# Mutating a nanobody against a Halorussus Lrp/AsnC ligand binding domain-containing protein

Target sequence: MVRAYTAIITGAGASEGVTAALRDVPGVTEAHVVAGDFDVIAEIEAETVRDLQKVVTGGIHALEDVGTTRTYIQMD

Starting nanobody, numbered sequentially: QLQLVESGGGLVQAGGSMRLSCAASGTIVLLIMGWHRQAPGKQRELVAKIDLLGSDYDDSVKGRFTISRDNTKNTVYLQMNSLKVEDTAVYYCAAKRKSPPSYAYWGQGTQVTVSS

The two are predicted to dock like this:
């Protein structure tokens, strides 16, 4: 299993809705509204790095009101 | 409300092949889609499931059945090869979101009959 964290910029006022929708995306284990340069952080898990990419591009980006994302793969 | 309609069932000889289709009335890309079957006198059982990350199969059909999907057509398929008499059942297409423990959307089913 590999784990990563994806920071997400949402549309205006959309962070709570995006966070709720993220929890039903296959591969997303946690999702939280955050303060700072990004609006939402998701924790994601999959068997391979290639599968993490499916979660981001096929899952997270399939949601409405998802803008820029940055993904940080956990190394420890 | 998502609607699911199965098709492709019928009569087939043992050793033969059959492909089932399940047309969904809405997007399936984020759903867990499953094929279930119920033989006479038995409980409904999951045969195969597919989601964004992959597919999984009951041991009784592994190597013989293949689940696939076409997200642009909102359609799920079950390719059944090397059919056995014990595969005879009503086959149901079902869908769920990740969080709930059970499938929430069900088709009406399609009969598959395997004769010897």
């Amino acid at each position: 299993m590999v784990r990563a964290y994806t920071a997400i910029i949402t549309g205006a006022g959309a962070s709570e809705g995006v966070t709720a929708a993220l929890r039903d995306v296959p591969g997303v284990t946690e999702a939280h509204v955050v303060a700072g340069d990004f609006d939402v952080i998701a924790e994601i898990e999959a068997e391979t790095v290639r599968d993490l990419q499916k979660v981001v591009t096929g899952g997270i980006h399939a949601l409405e009101d998802v803008g820029t994302t940055r993904t940080y793969i956990q190394m420890d | 409300q998502l609607q699911l309609v199965e098709s492709g069932g019928g009569l087939v000889q043992a050793g033969g092949s059959m492909r089932l289709s399940c047309a969904a009335s809405g997007t399936i890309v984020l759903l867990i889609m499953g094929w279930h079957r119920q033989a006479p006198g038995k409980q409904r059982e999951l045969v195969a499931k597919i989601d964004l990350l992959g597919s999984d199969y009951d041991d009784s059909v592994k190597g013989r059945f293949t689940i696939s999907r076409d997200n642009t057509k909102n359609t799920v398929y079950l390719q059944m090869n090397s059919l056995k008499v014990e595969d005879t059942a009503v086959y149901y297409c079902a869908a769920k979101r990740k969080s709930p423990p059970s499938y929430a959307y069900w088709g009406q089913g399609t009969q598959v009959t395997v004769s010897s």

All structures, and each mutation's effect on binding, were computed rather than measured.

## Mutant 1: p.Val29Thr, p.Leu53Glu, p.Lys98Tyr

Together, p.Val29Thr (CDR1), p.Leu53Glu (CDR2) and p.Lys98Tyr (CDR3) were predicted to be strongly deleterious. Val29 had grazed target Gly58, Leu53 had rested against target Lys54 and Val55, and Lys98 had hydrogen-bonded to the target backbone at Arg23, Val25 and Val28. The mutant could not be placed reliably, perhaps because tyrosine could not reproduce those bonds, although no mutation was isolated.

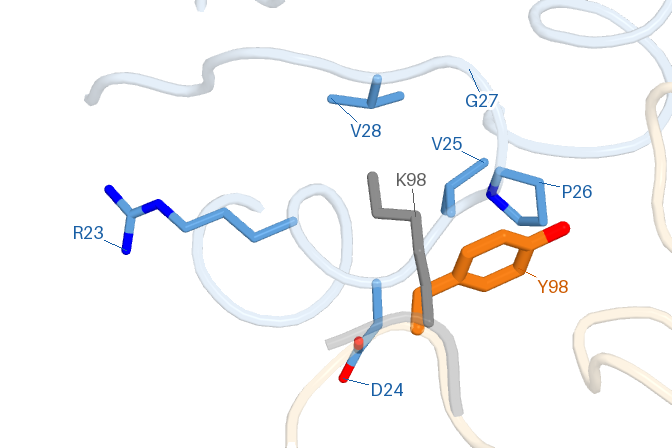
Mutation p.Lys98Tyr overlaid on the earlier pose, with the old side chain gray, the new one orange and target Arg23 to Val28 blue. Here and below, any dashes link polar atoms that lie close in one sampled model; the text goes by what most predictions agree on, which may be fewer bonds.

## Mutant 2: p.Arg97Leu, p.Lys98Asp, p.Ser99Ala

The CDR3 mutations p.Arg97Leu, p.Lys98Asp and p.Ser99Ala were predicted to be severely deleterious, leaving no dependable pose. Arg97 had formed a salt bridge with target Asp24, to which Ser99 had hydrogen-bonded. Removing positive charges and introducing a carboxylate probably suited this acidic spot poorly.

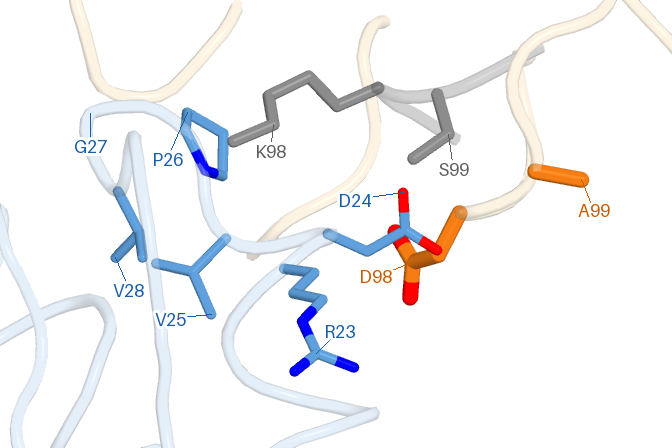
Mutations p.Lys98Asp and p.Ser99Ala on the earlier pose, beside target Arg23 to Val28.

## Mutant 3: p.Leu30Asn

In CDR1, p.Leu30Asn was predicted to be beneficial, giving the best design so far. Leucine had lain against target Gly59 and Ala62. Asparagine contacted target Val25, Pro26 and Gly59 and hydrogen-bonded to the Gly59 backbone, suggesting that an amide satisfied an available polar group. Nearby, binder Leu52 exchanged target Gly58 for Lys54, binder Leu53 reached target Asp51, and binder Arg97 lost its salt bridge.

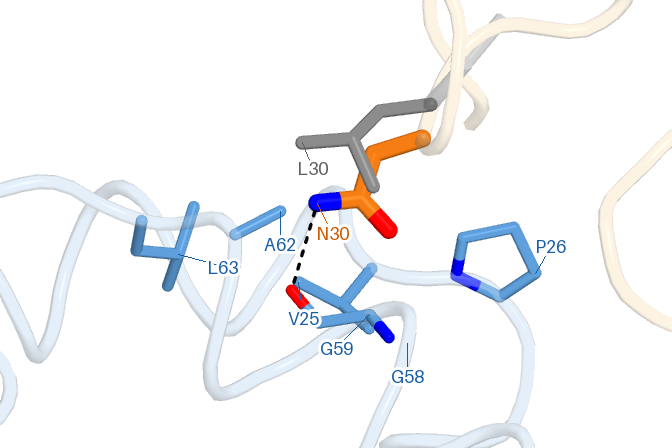
Mutation p.Leu30Asn among target Val25, Pro26, Gly59 and Ala62.

## Mutant 4: p.Asn30Leu, p.Asp56Glu

Pairing the reversion p.Asn30Leu with p.Asp56Glu in CDR2 was predicted to be deleterious. Leucine regained target Ala62 but gave up Pro26 and the hydrogen bond to Gly59, the likelier source of the loss. Neither acid at binder position 56 held a steady contact.

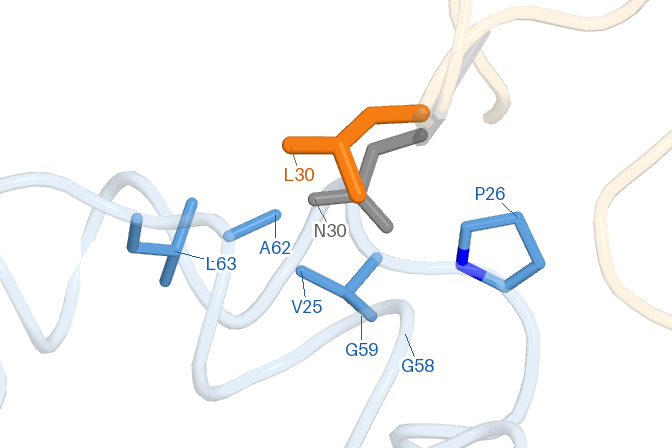
Mutation p.Asn30Leu among target Val25, Pro26, Gly59 and Ala62.

## Mutant 5: p.Leu52Tyr, p.Leu53Ile

For p.Leu52Tyr with p.Leu53Ile, the prediction was strongly deleterious, and the binding geometry was uncertain. In CDR2, Leu52 had covered target Pro26 and Lys54, and Leu53 target Pro26, Asp51 and Val55. A bulky ring or a side chain branched nearer the backbone may have spoiled this fit.

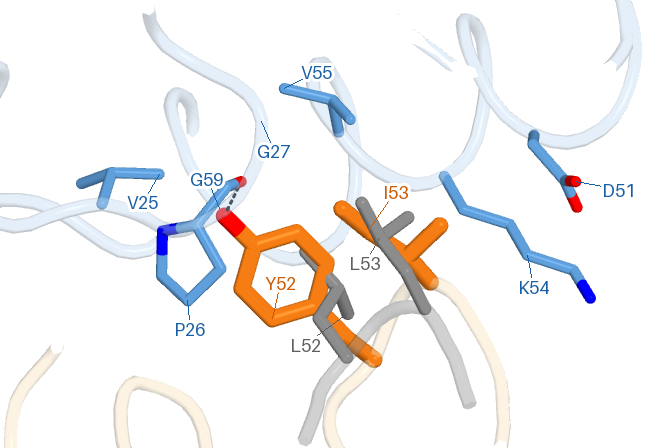
Mutations p.Leu52Tyr and p.Leu53Ile near target Pro26, Asp51, Lys54 and Val55.

## Mutant 6: p.Arg97Leu

Alone, p.Arg97Leu was predicted to be highly deleterious, with no credible complex. Even without its salt bridge, Arg97 had still leaned on target Asp24. Lost electrostatic attraction may have mattered in this particular sequence, but the contact alone did not explain so large an effect.

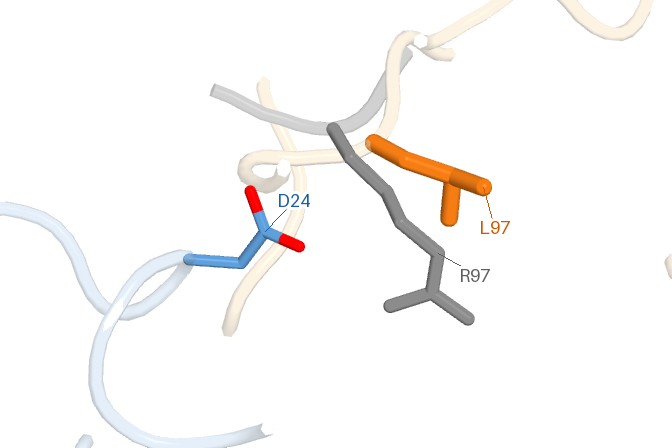
Mutation p.Arg97Leu superimposed on the earlier pose, beside target Asp24.

## Mutant 7: p.Ser99Arg

The CDR3 mutation p.Ser99Arg was predicted to be neutral and was not kept. Arginine preserved the backbone hydrogen bond to target Asp24 but lost the one from serine's hydroxyl. It also packed against target Arg23, a gain possibly offset by bringing like charges together.

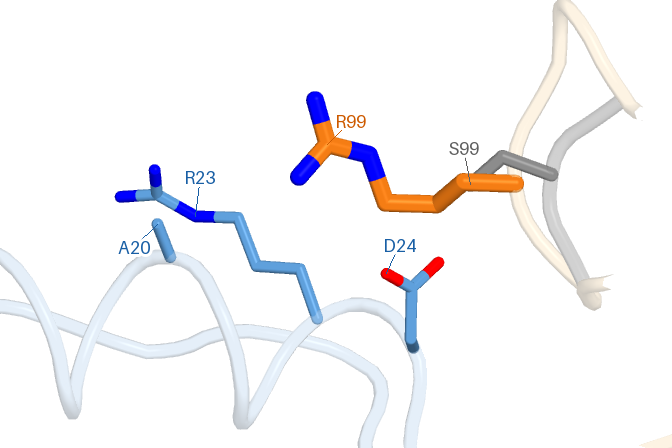
Mutation p.Ser99Arg near target Ala20, Arg23 and Asp24.

## Mutant 8: p.Ile32Val, p.Ser99Arg

Combining p.Ile32Val in CDR1 with p.Ser99Arg was predicted to be beneficial, and both were carried forward. Arg99 now lay against target Arg23 and Asp24 and hydrogen-bonded to the Arg23 backbone, while keeping its own backbone bond to Asp24. Comparison with mutant 7 pointed to Val32 as the difference. Neither residue at position 32 steadily touched the target, so the smaller side chain may have acted by letting the loops settle differently.

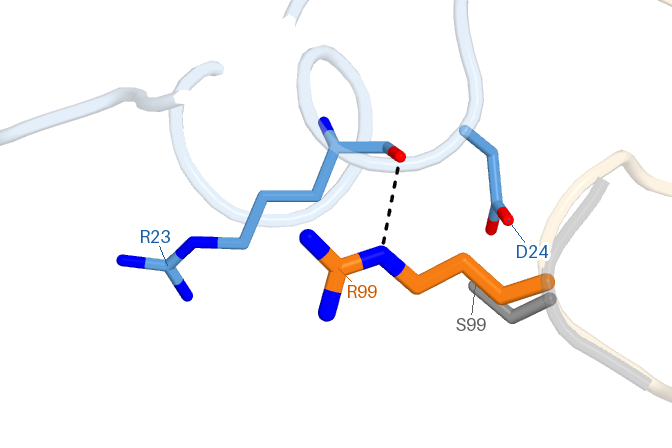
Mutation p.Ser99Arg beside target Arg23 and Asp24.

## Mutant 9: p.Asn30Ile, p.Lys98Asp

The pair p.Asn30Ile and p.Lys98Asp was predicted to be severely deleterious, and no reliable pose emerged. Both original residues had hydrogen-bonded to the target backbone. Neither an isoleucine side chain nor a charged aspartate can donate to a carbonyl, so either could have been responsible.

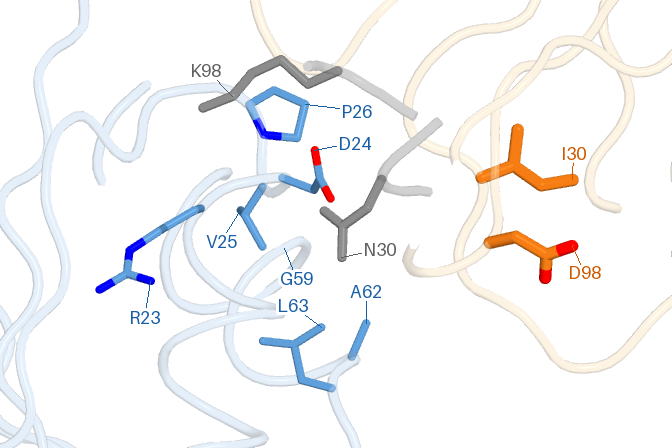
Mutations p.Asn30Ile and p.Lys98Asp on the earlier pose, near target Arg23 to Pro26 and Gly59.

## Mutant 10: p.Asn30Ser, p.Leu53Tyr, p.Lys98Trp

Introducing p.Asn30Ser, p.Leu53Tyr and p.Lys98Trp had a strongly deleterious predicted effect and left the pose unresolved. Serine may have been too short to reach target Gly59, tyrosine too large for leucine's place against target Val55, or tryptophan unable to replace lysine's bonds to the target loop.

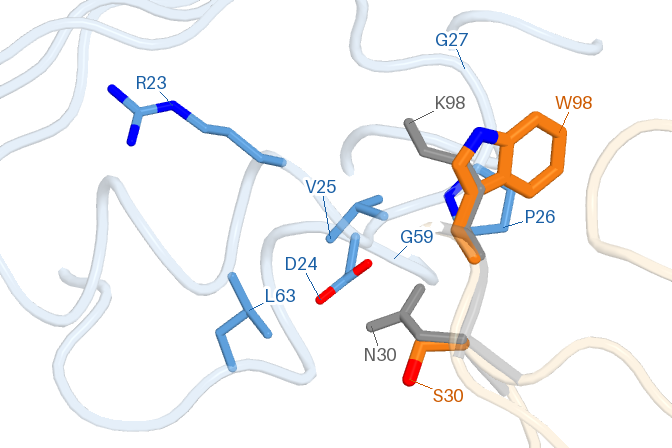
Mutations p.Asn30Ser and p.Lys98Trp on the earlier pose, near target Arg23 to Gly27 and Gly59.

## Mutant 11: p.Asp56Glu, p.Tyr57Ile, p.Arg97Leu

The set p.Asp56Glu, p.Tyr57Ile and p.Arg97Leu was predicted to be beneficial and became the best design so far. Leu97 rested against target Asp24 as arginine had, while CDR2 positions 56 and 57 made no lasting contact before or after. The contacts did not explain the gain. The contrast with mutant 6 suggested that context mattered: binder Arg99, acquired since then, may have made the charge at position 97 dispensable.

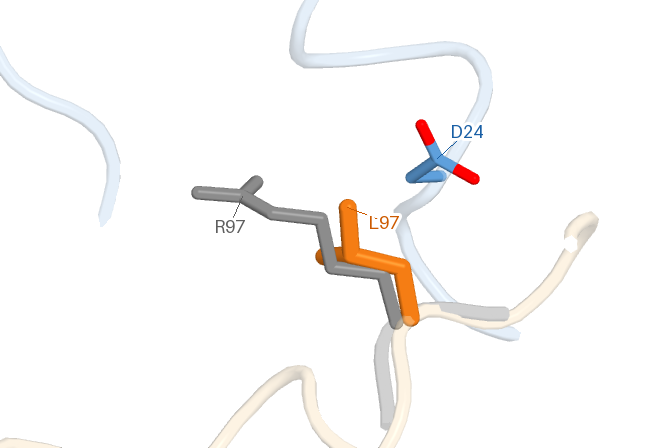
Mutation p.Arg97Leu beside target Asp24.

## Mutant 12: p.Asn30Ile, p.Leu52Glu, p.Arg99Gln

Jointly, p.Asn30Ile, p.Leu52Glu and p.Arg99Gln were predicted to be highly deleterious, with no trustworthy placement. Arg99 had by now formed a salt bridge with target Asp24, which neutral glutamine could not supply. Losing the Asn30 amide and putting a charge against target Pro26 may also have contributed.

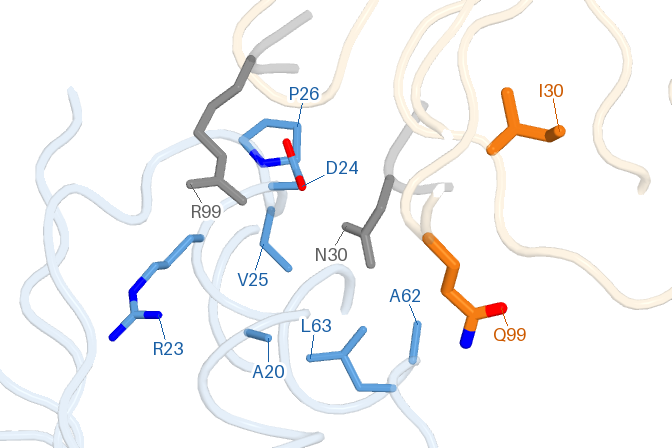
Mutations p.Asn30Ile and p.Arg99Gln on the earlier pose, near target Arg23 to Pro26.

## Mutant 13: p.Asp51Met

In the binder's CDR2, p.Asp51Met was predicted to be severely deleterious, and the complex could not be modelled with confidence. The aspartate had only packed against target Pro26, which hardly explained the loss. Longer methionine may have crowded the proline or disturbed the binder's loop.

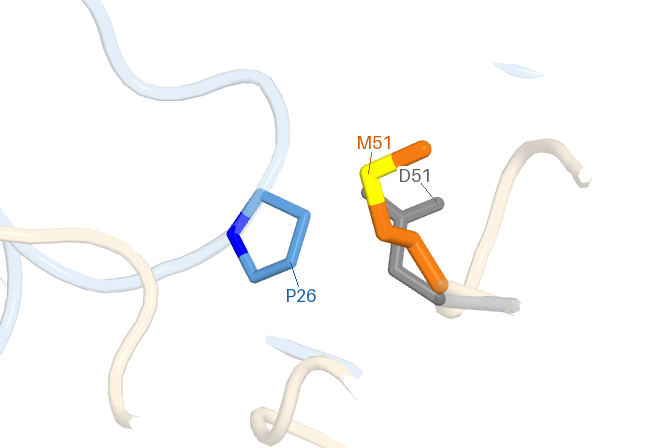
Mutation p.Asp51Met overlaid on the earlier pose, beside target Pro26.

## Mutant 14: p.Gly54Ser, p.Pro100Ser, p.Ser102Asp

Adding p.Gly54Ser in CDR2 with p.Pro100Ser and p.Ser102Asp in CDR3 was predicted to be beneficial, so all three were retained. Pro100 had merely brushed target Asp24, the other two had lacked steady contacts, and none of the replacements made any. The gain was unexplained, although altered loop conformation was possible.

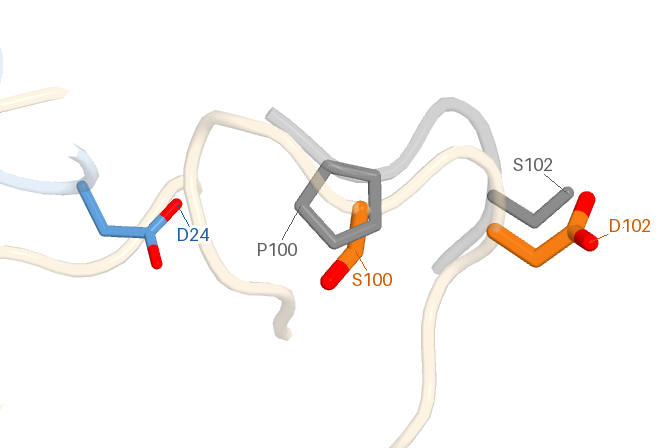
Mutations p.Pro100Ser and p.Ser102Asp with target Asp24.

## Mutant 15: p.Asn30Leu

By itself, p.Asn30Leu was predicted to be strongly deleterious. Leucine had been compatible with a defined pose in earlier sequences but gave none here. This isolated the value of Asn30, probably its compact fit against target Val25 and Pro26 and its bond to Gly59.

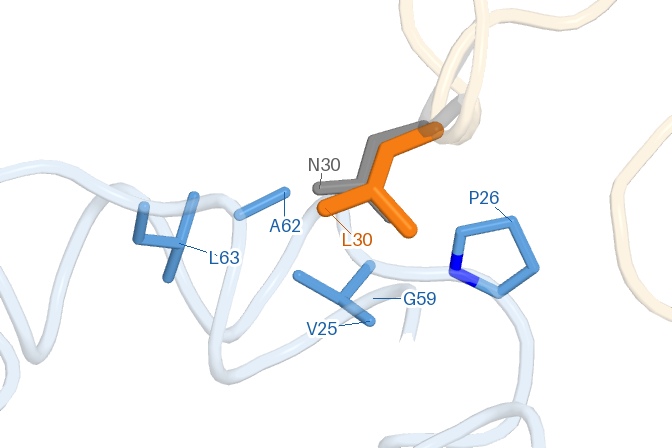
Mutation p.Asn30Leu on the earlier pose, among target Val25, Pro26 and Gly59.

## Mutant 16: p.Asn30Val, p.Leu52Ser, p.Leu97Gly

With p.Asn30Val, p.Leu52Ser and p.Leu97Gly, the prediction was highly deleterious and the pose indeterminate. Valine lacked the amide that had faced target Gly59, while serine and glycine presumably surrendered the leucines' packing against target Pro26, Lys54 and Asp24.

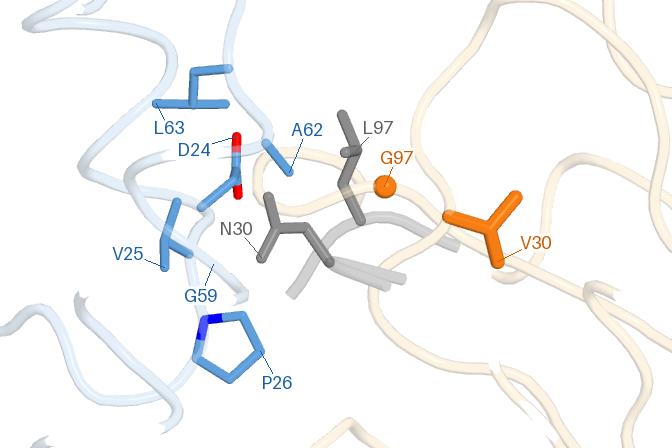
Mutations p.Asn30Val and p.Leu97Gly on the earlier pose, near target Asp24 to Pro26 and Gly59.

## Mutant 17: p.Asn30Leu, p.Arg99Ser, p.Tyr103Trp

The combination of p.Asn30Leu, p.Arg99Ser and p.Tyr103Trp was predicted to be severely deleterious, yielding no convincing complex. Serine could not keep arginine's salt bridge to target Asp24, and Tyr103 in CDR3 had held no steady contact. Since Leu30 alone had caused a large loss, the other mutations could not be judged.

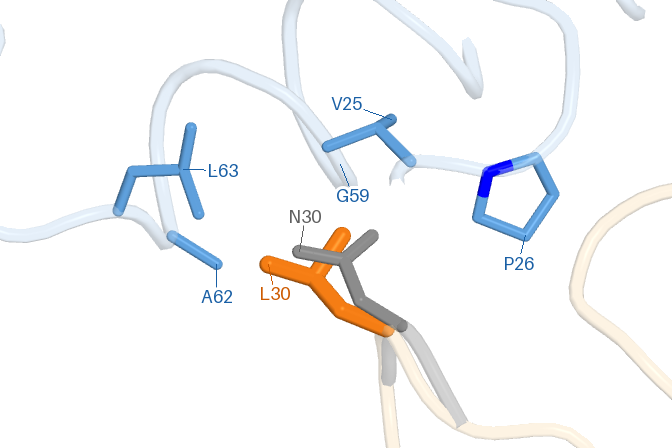
Mutation p.Asn30Leu superimposed on the earlier pose, near target Val25, Pro26 and Gly59.

## The final design and what the target favors

Mutant 14 was the best overall, predicted to be far better than the start and modelled with a confident interface. It carried p.Leu30Asn, p.Ile32Val, p.Gly54Ser, p.Asp56Glu, p.Tyr57Ile, p.Arg97Leu, p.Ser99Arg, p.Pro100Ser and p.Ser102Asp.

Final sequence: QLQLVESGGGLVQAGGSMRLSCAASGTIVNLVMGWHRQAPGKQRELVAKIDLLSSEIDDSVKGRFTISRDNTKNTVYLQMNSLKVEDTAVYYCAAKLKRSPDYAYWGQGTQVTVSS

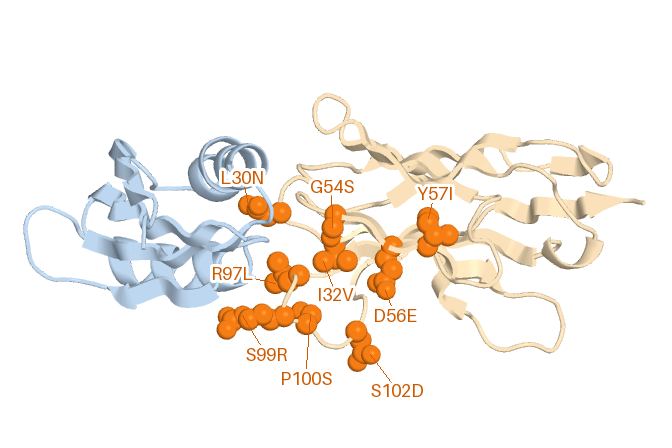
The final complex, with the target pale blue, the binder pale orange and side chains differing from the start as orange spheres.

The predictions favored hydrogen-bond donors facing the target's backbone: a small amide, Asn30, at target Gly59, and Lys98 at target Arg23, Val25 and Val28. They also favored an arginine near target Asp24, finally Arg99, with leucine at position 97 succeeding only in its company. In CDR2, they favored short Asp51 against target Pro26, and leucines at 52 and 53 spanning that proline and the neighboring target helix.

The changes to avoid were hydrophobic residues at binder position 30 and methionine at 51. Acidic or aromatic residues at 52, 53 and 98 also appeared unfavorable, though they were tried only in combinations. Mutations outside the contact surface featured in several predicted gains, making such positions worth varying while the main contacts are preserved.